A phenylalanine on one of the target's helices offers an aromatic ring amid a site that also holds aliphatic, polar and charged side chains. The target is the C-terminal domain of gst-36, a probable glutathione S-transferase from Caenorhabditis elegans, and the binder is a nanobody. Every structure here is computed, and so is every verdict on whether a change helps binding; nothing is measured.

Target sequence: NAVDCARLDMIAEVIQEFMSSSGMGKFSRVLLGMIQANKEQFFKENVLPDVEKYAPIVEKFLLENGNNGLLLGDRETWVDVFAAESFSKLIDYGSPDALDAYPHILALINRVFNHPNIKKYVSQRKATPA

Starting nanobody: QVKLEESGGGSVQTGGSLRLTCAASGRTSDIAAMGWFRQAPGKEREFVSGIIFYRGRTGYADSVKGRFTISRDNAKNTVDLQMNSLKPEDTAIYYCAAALVWASKFEGIPFDYWGQGTQVTVSS

The predicted pose of the binder on its target:
């Protein structure tokens, strides 16, 4: 319905804003060597502040959706995949504890990557830093 | 609504091997981590080994590193613990556990589902 469409757009905009933020938006280029930086220091000093700004918002969206493991409704939507792919980079390429304060985001990542259909969709994409 | 069944326990001599299997049934698609715990008589239950389903990261208690190996079979919804070079100190009831959430360290994972346990006895 119209309320769900508006909420979906809001969720997507928050995730996009995170991915375009000053630290997170440069992270893939640092990992690829296109920006000269110590990867661990850049992550701690530039990426984690962006995580601290946006991850609580996404965590709250998950809690507000009845704590059912999804961002919206009762079935997976593309924003669930978008969030899981975006935030999983922090663990895969940043640090394993990057999201320990956000257990619902962690659960979403597991759900998206560990479901047969979602896992197949994700596995067909190249595993490259954003 | 996750049910866990352990198998493979028994008695072996020091230096022997056993393979424990935990089969998960019910709502297995929500499982994020599984692990093995053990409890010797008069002791607290302790973590032995675990596997986080995201990227298959494994962990081991120091006392079993290099001797025990945890593995997962997605197709059968099972997690195995291969126990080699067994010692009398490994004698305990071994419990399979599962969690619907995960964390970077196994100490932070809330294992809410438990099997009934299987006895492992290692004789001199």
């Amino acid at each position: 319905n119209a309320v769900d469409c508006a909420r979906l757009d809001m969720i997507a905009e928050v995730i996009q804003e995170f991915m375009s933020s000053s630290g997170m938006g440069k992270f893939s280029r640092v990992l690829l060597g296109m920006i000269q930086a110590n990867k661990e220091q850049f992550f701690k000093e530039n990426v984690l502040p962006d995580v601290e700004k946006y991850a609580p918002i996404v965590e709250k969206f998950l809690l507000e959706n009845g704590n059912n493991g999804l961002l919206l409704g009762d079935r997976e939507t593309w924003v669930d995949v978008f969030a899981a792919e975006s935030f999983s980079k922090l663990i895969d390429y940043g640090s394993p504890d990057a999201l320990d304060a956000y257990p619902h985001i962690l659960a979403l990542i597991n759900r998206v990557f560990n479901h047969p259909n979602i896992k197949k969709y994700v596995s067909q994409r190249k595993a490259t830093p954003a | 609504q996750v049910k866990l069944e352990e198998s493979g326990g028994g008695s072996v001599q020091t230096g022997g091997s056993l393979r424990l299997t935990c089969a998960a049934s019910g709502r297995t698609s929500d499982i994020a981590a599984m692990g093995w715990f053990r409890q010797a008589p008069g002791k607290e239950r302790e973590f032995v080994s675990g596997i986080i389903f995201y990227r298959g990261r494994t962990g081991y208690a120091d006392s079993v590193k290099g001797r025990f190996t945890i593995s997962r079979d997605n197709a059968k919804n099972t997690v195995d613990l291969q126990m080699n070079s067994l010692k009398p100190e490994d004698t305990a009831i071994y419990y399979c556990a599962a969690a619907l959430v995960w964390a970077s360290k196994f100490e932070g994972i809330p294992f809410d589902y438990w099997g009934q346990g299987t006895q492992v006895t290692v004789s001199s």

Residues are numbered sequentially along each chain, without an antibody numbering scheme. The nanobody meets the target mainly through its loops CDR1, CDR2 and CDR3. Each step is made on the baseline, the best design so far, and compared with it.

## Asp30 and Tyr54

What happens when the binder takes two swaps, Asp30 to Tyr in CDR1 and Tyr54 to Phe in CDR2? Predicted affinity is far lower, and the starting design remains the baseline. Asp30 forms a salt bridge with the target's Arg111, whereas a neutral tyrosine only grazes Arg111 and Asn110. Phe54 still lies against the target's Ile109 and Phe113 and now meets Ser88 and Ile91, but without a hydroxyl it loses the hydrogen bond to Asp92. Either loss could be responsible.

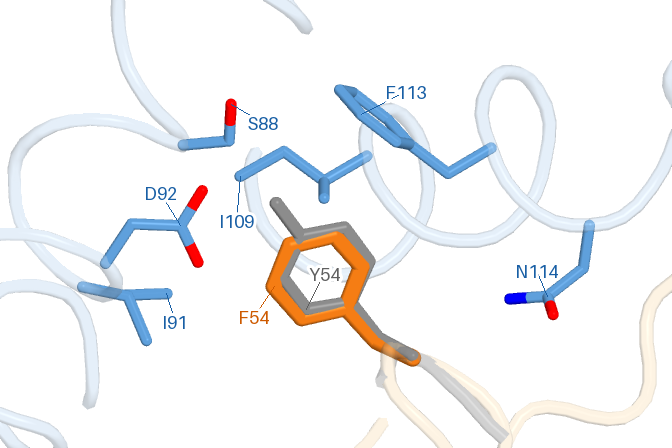
Tyr54 to Phe near the target's Asp92, Ile109 and Phe113, with the old side chain gray, the new one orange and target residues blue. These views use one predicted model apiece and draw its polar contacts as dashes; the description keeps to bonds found in a majority of the models.

## Trp102

How does the binder's Trp102 to Arg fare in CDR3? It ranks far worse. The tryptophan rests on the target's Leu106 and hydrogen-bonds to its backbone; with arginine, the model cannot place the nanobody reliably. A flexible, charged side chain is probably a poor substitute for a ring against leucine.

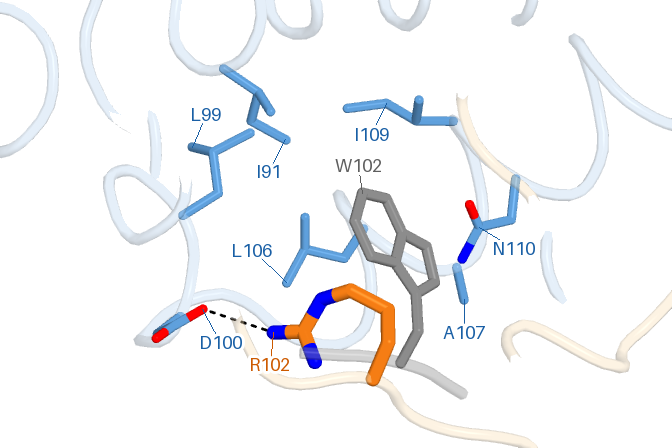
Trp102 to Arg near the target's Ile91, Leu106 and Ile109.

## Phe53

What does Phe53 to Thr do in the binder's CDR2? It is predicted to impair binding. The phenylalanine only brushes the target's Asn110 and Asn114, while threonine settles against Asn114. Elsewhere, however, the binder's Asp30 loses its salt bridge to Arg111, so the ring may help hold neighbouring loops in position.

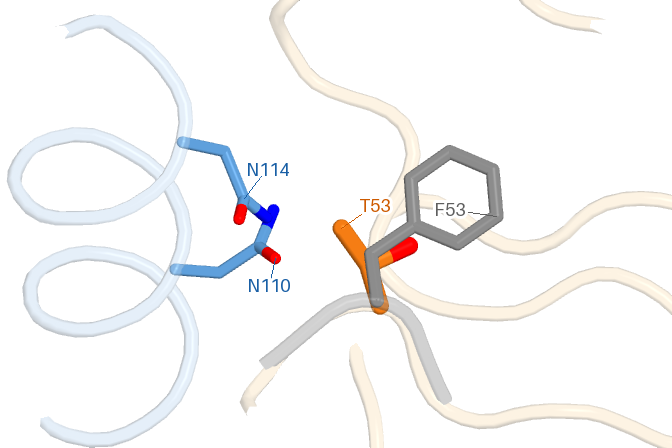
Phe53 to Thr beside the target's Asn110 and Asn114.

## Ser29

Does the binder's Ser29 to Gly make a difference in CDR1? The prediction is essentially unchanged, and the baseline keeps serine. Serine has little contact with the target's His115, and glycine makes a backbone hydrogen bond to it. The serine side chain seems to contribute little.

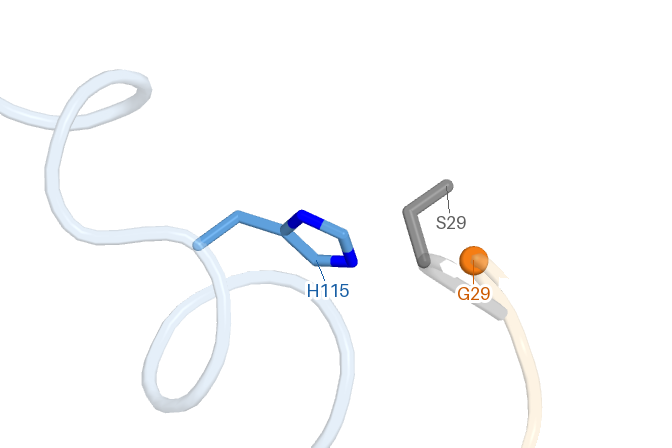
Ser29 to Gly beside the target's His115.

## Tyr54

And the binder's Tyr54 to Glu, on its own? This comes out far behind in the prediction, with no dependable placement on the target. Tyrosine hydrogen-bonds to the target's Asp92 and packs against Ile109 and Phe113. Glutamate removes the ring and would bring a negative charge near the aspartate, both plausible reasons for the drop.

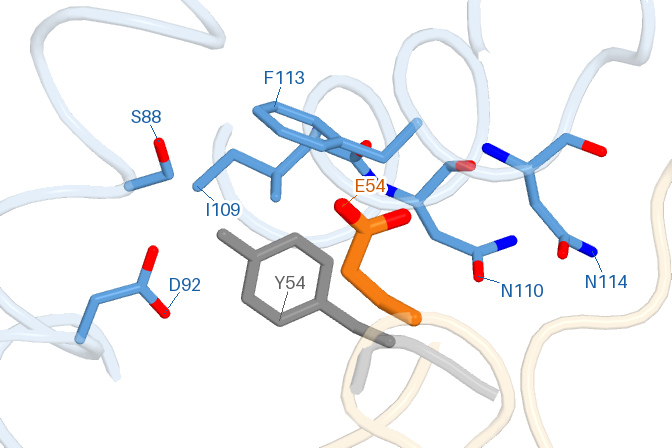
Tyr54 to Glu, laid onto the earlier design's pose, near the target's Asp92, Ile109 and Phe113.

## Phe53 and Tyr54

What about Phe53 to Leu together with Tyr54 to Ser in the binder? The pair ranks far worse, and its position on the target is uncertain. Serine keeps a hydroxyl but is probably too short to reach the target's Asp92 or cover Phe113 as tyrosine does. Leucine removes the neighbouring ring too, so the effects cannot be separated.

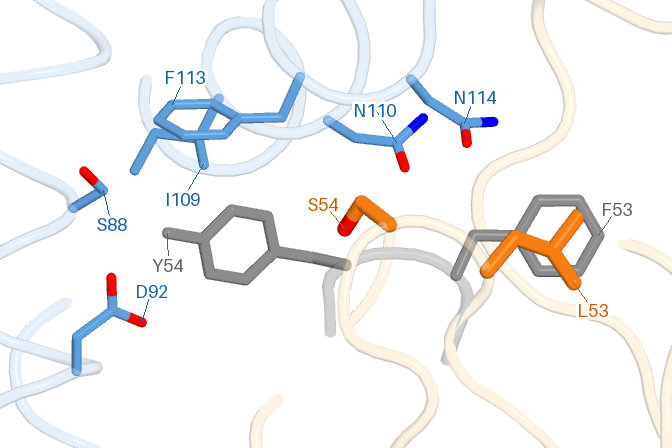
Tyr54 to Ser and Phe53 to Leu, laid onto the earlier design's pose, near the target's Asp92, Phe113 and Asn114.

## Ser104

How does the prediction respond to Ser104 to Gly in the binder's CDR3? Predicted affinity is lower. Serine nestles against the target's Pro96 and Asp97 and hydrogen-bonds to Asp100 through both side chain and backbone. Glycine keeps only the backbone bond.

The binder's Trp102 gains contact with Ile109, and its Lys105 with Asp97, but CDR1 loses its hold on the target's Arg111 and Asn110. The small serine may help seat the whole nanobody.

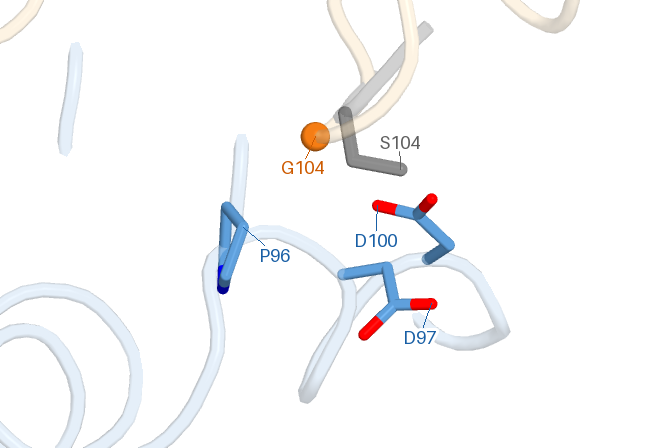
Ser104 to Gly beside the target's Pro96, Asp97 and Asp100.

## Ala103

What comes of the binder's Ala103 to Gly, one residue away? It comes out about level in the prediction, and alanine stays. Both residues only skim the target's Asp100 and Leu106, so the methyl group appears dispensable. The binder's Trp102 picks up contact with Ile109, without evident benefit.

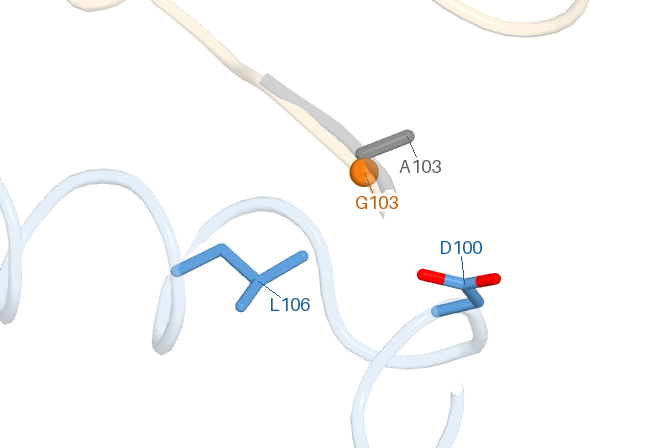
Ala103 to Gly near the target's Asp100 and Leu106.

## Phe53 and Tyr54 again

Where do Phe53 to Arg and Tyr54 to Phe leave the binder? They leave it behind in the prediction, and in a different pose. Arg53 finds no lasting partner on the target. Phe54 lies against the target's Phe113 and Val122, giving up Asp92 and Ile109. The missing hydroxyl may loosen the original register, though the arginine could equally cause the shift.

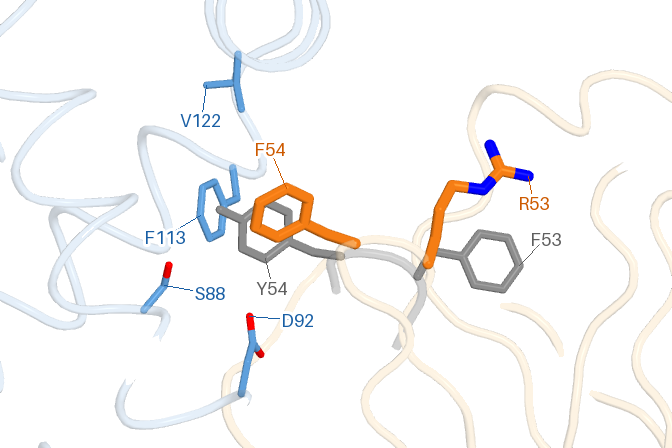
Tyr54 to Phe and Phe53 to Arg, with the old binder laid onto the new pose, near the target's Asp92, Phe113 and Val122.

## Tyr54 and Ser104

What if the binder combines Tyr54 to Ile with Ser104 to Arg? Predicted affinity is much lower, and no trustworthy pose emerges. Isoleucine is hydrophobic but cannot hydrogen-bond to the target's Asp92. Arginine might suit the target's Asp97 and Asp100 in charge, yet it is far longer than serine. Either swap could account for the result.

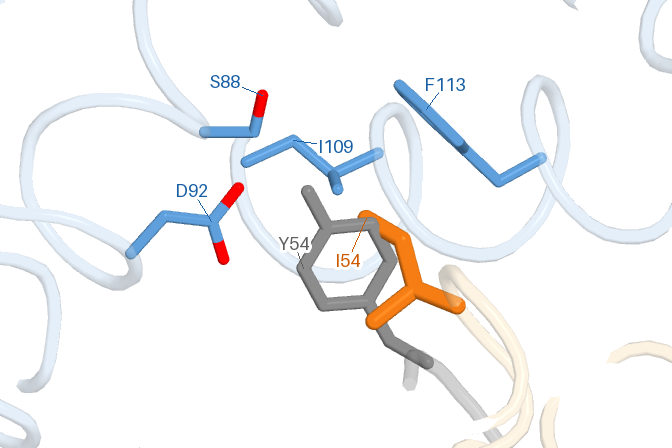
Tyr54 to Ile near the target's Asp92, Ile109 and Phe113.

## Another pair at 54 and 104

How do Tyr54 to His and Ser104 to Leu compare with the baseline? This binder also ranks far worse, with no settled placement. Histidine has a polar ring but less reach than tyrosine, and leucine adds bulk while removing the hydroxyl that bonds to the target's Asp100. Again, neither swap is isolated.

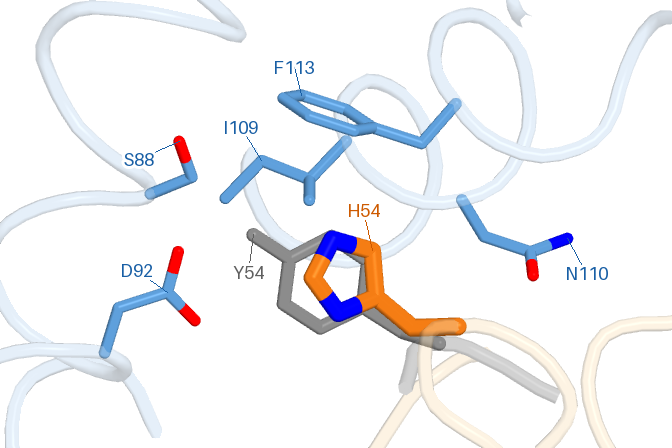
Tyr54 to His, laid onto the earlier design's pose, near the target's Asp92, Ile109 and Phe113.

## Ser104 alone

What does the binder's Ser104 to Lys do unaccompanied? It is predicted to impair binding severely, and the model finds no convincing pose. Serine's neighbours on the target, Asp97 and Asp100, might seem to invite a positive charge. The result suggests that fitting closely against this loop matters more than complementing its charge.

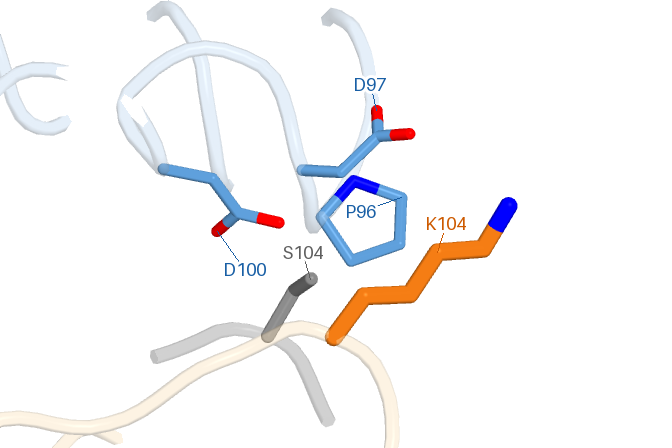
Ser104 to Lys beside the target's Pro96, Asp97 and Asp100.

## Trp102 and Ala103

What follows from Trp102 to Ile with Ala103 to Tyr in the binder? The design falls far behind in the prediction and cannot be placed with confidence. Isoleucine takes away the broad ring lying on the target's Leu106, while tyrosine could crowd the space near Asp100 and Leu106. Either or both may be at fault.

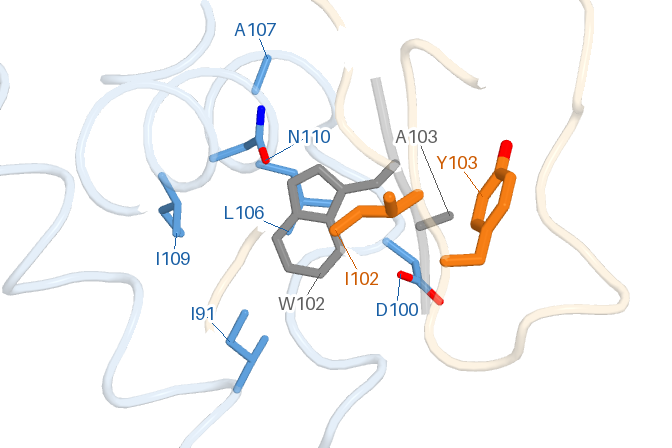
Trp102 to Ile and Ala103 to Tyr near the target's Asp100, Leu106 and Ile109.

## Ser104 once more

How about the binder's Ser104 to Thr? Predicted affinity is far lower, again without a reliable pose. Threonine keeps the hydroxyl that serine offers the target's Asp100 and adds only a methyl group. That branch may crowd the target's loop or alter the shape of CDR3. Glycine fares less badly than threonine or lysine, which points to a size limit.

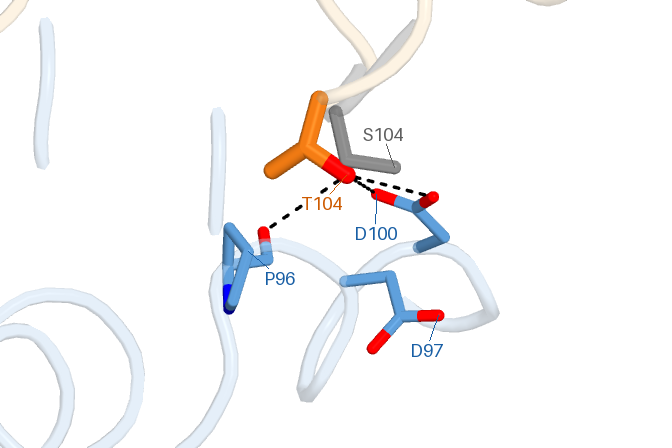
Ser104 to Thr beside the target's Pro96, Asp97 and Asp100.

## Leu100

Does Leu100 to Phe in the binder's CDR3 move the prediction? Hardly: it ranks about the same, and leucine is retained. Both side chains make only glancing contact with the target's Ala107, so the larger ring apparently has little to gain here.

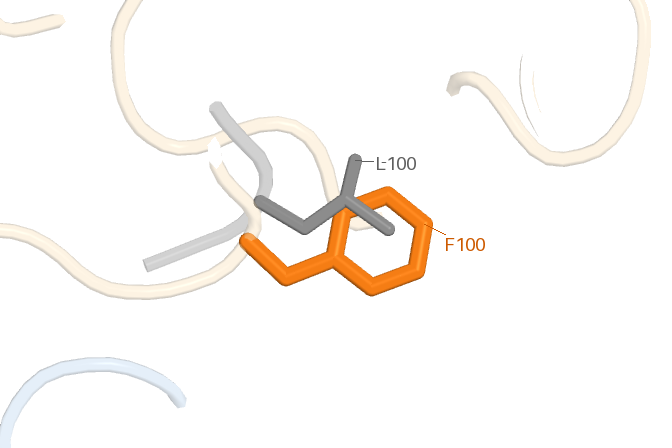
Leu100 to Phe, with no target residue close enough to be drawn.

## Ile31 and Trp102

What is the effect of the binder's Ile31 to Val with Trp102 to Phe? The pair comes out ahead in the prediction and becomes the baseline. Val31 preserves the backbone hydrogen bond to the target's Asn110. Phe102 gives up tryptophan's hydrogen bond but packs against Ile91 and Asn110 as well as Leu106, and the binder's Tyr54 now reaches Ile91 too. The smaller ring may fit this largely hydrophobic patch better, although the gain belongs to the pair.

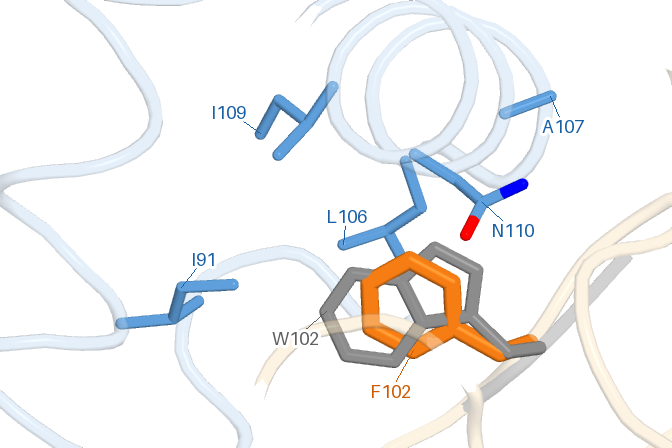
Trp102 to Phe among the target's Ile91, Leu106 and Asn110.

## Ser29 again

On this baseline, what does the binder's Ser29 to Phe do? It is predicted to improve binding and is carried forward. Serine by now rests against the target's His115, with a backbone hydrogen bond to it. Phenylalanine keeps both interactions and extends to Arg111 and Ile118. Since glycine changes little here, the gain likely comes from the extra surface the ring covers.

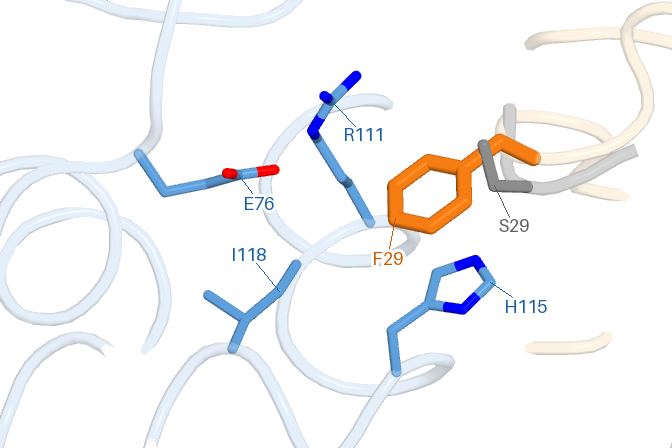
Ser29 to Phe near the target's Arg111, His115 and Ile118.

## Val101

What happens with Val101 to Thr in the binder's CDR3? Predicted affinity is higher, and the swap joins the baseline. Valine simply leans on the target's Pro103. Threonine, nearly the same shape, packs against Pro103 and Ala107 and hydrogen-bonds to the target's backbone there. The hydroxyl seems to add polar contact without sacrificing fit.

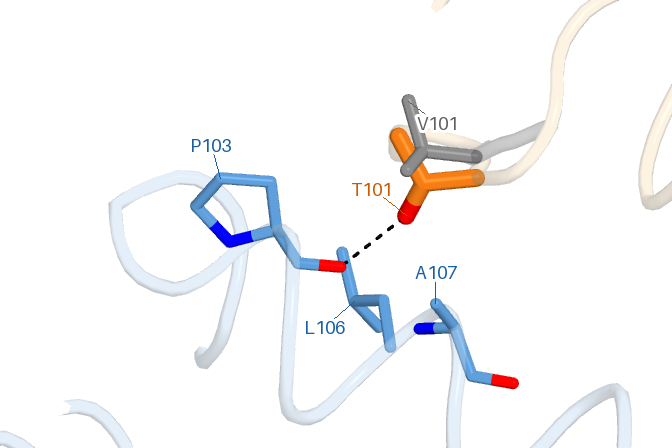
Val101 to Thr near the target's Pro103, Leu106 and Ala107.

## What the target wants

The best design carries Ser29 to Phe, Ile31 to Val, Val101 to Thr and Trp102 to Phe. It ranks far better than the start, and its interface is predicted with confidence.

Final nanobody: QVKLEESGGGSVQTGGSLRLTCAASGRTFDVAAMGWFRQAPGKEREFVSGIIFYRGRTGYADSVKGRFTISRDNAKNTVDLQMNSLKPEDTAIYYCAAALTFASKFEGIPFDYWGQGTQVTVSS

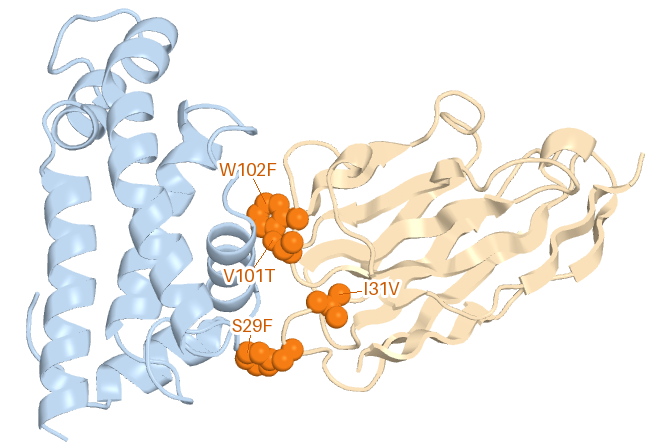
The whole final complex, with the target pale blue, the binder pale orange and side chains that differ from the start as orange spheres.

The predictions favor aromatic rings on the target's hydrophobic patches: the binder's Phe29 by His115 and Ile118, Phe102 by Ile91 and Leu106, and Tyr54 by Ile109 and Phe113, with its hydroxyl reaching Asp92. They favor small hydroxyl side chains in CDR3, with Thr101 against the target's backbone and Ser104 against Asp100.

Around these, the best model keeps salt bridges from the binder's Asp30 to Arg111 and from Arg55 to Asp92. The binder's Val31 and Ala32 meet Asn110, and its framework Arg72 hydrogen-bonds to Asn114. None of these supporting positions is tested alone.

The predictions disfavor glutamate at binder position 54, arginine at 102, and anything tried in place of Ser104, especially larger residues. Every design lacking Tyr54 or Phe53 also ranks worse, even though Phe53 scarcely meets the target, so both are best kept.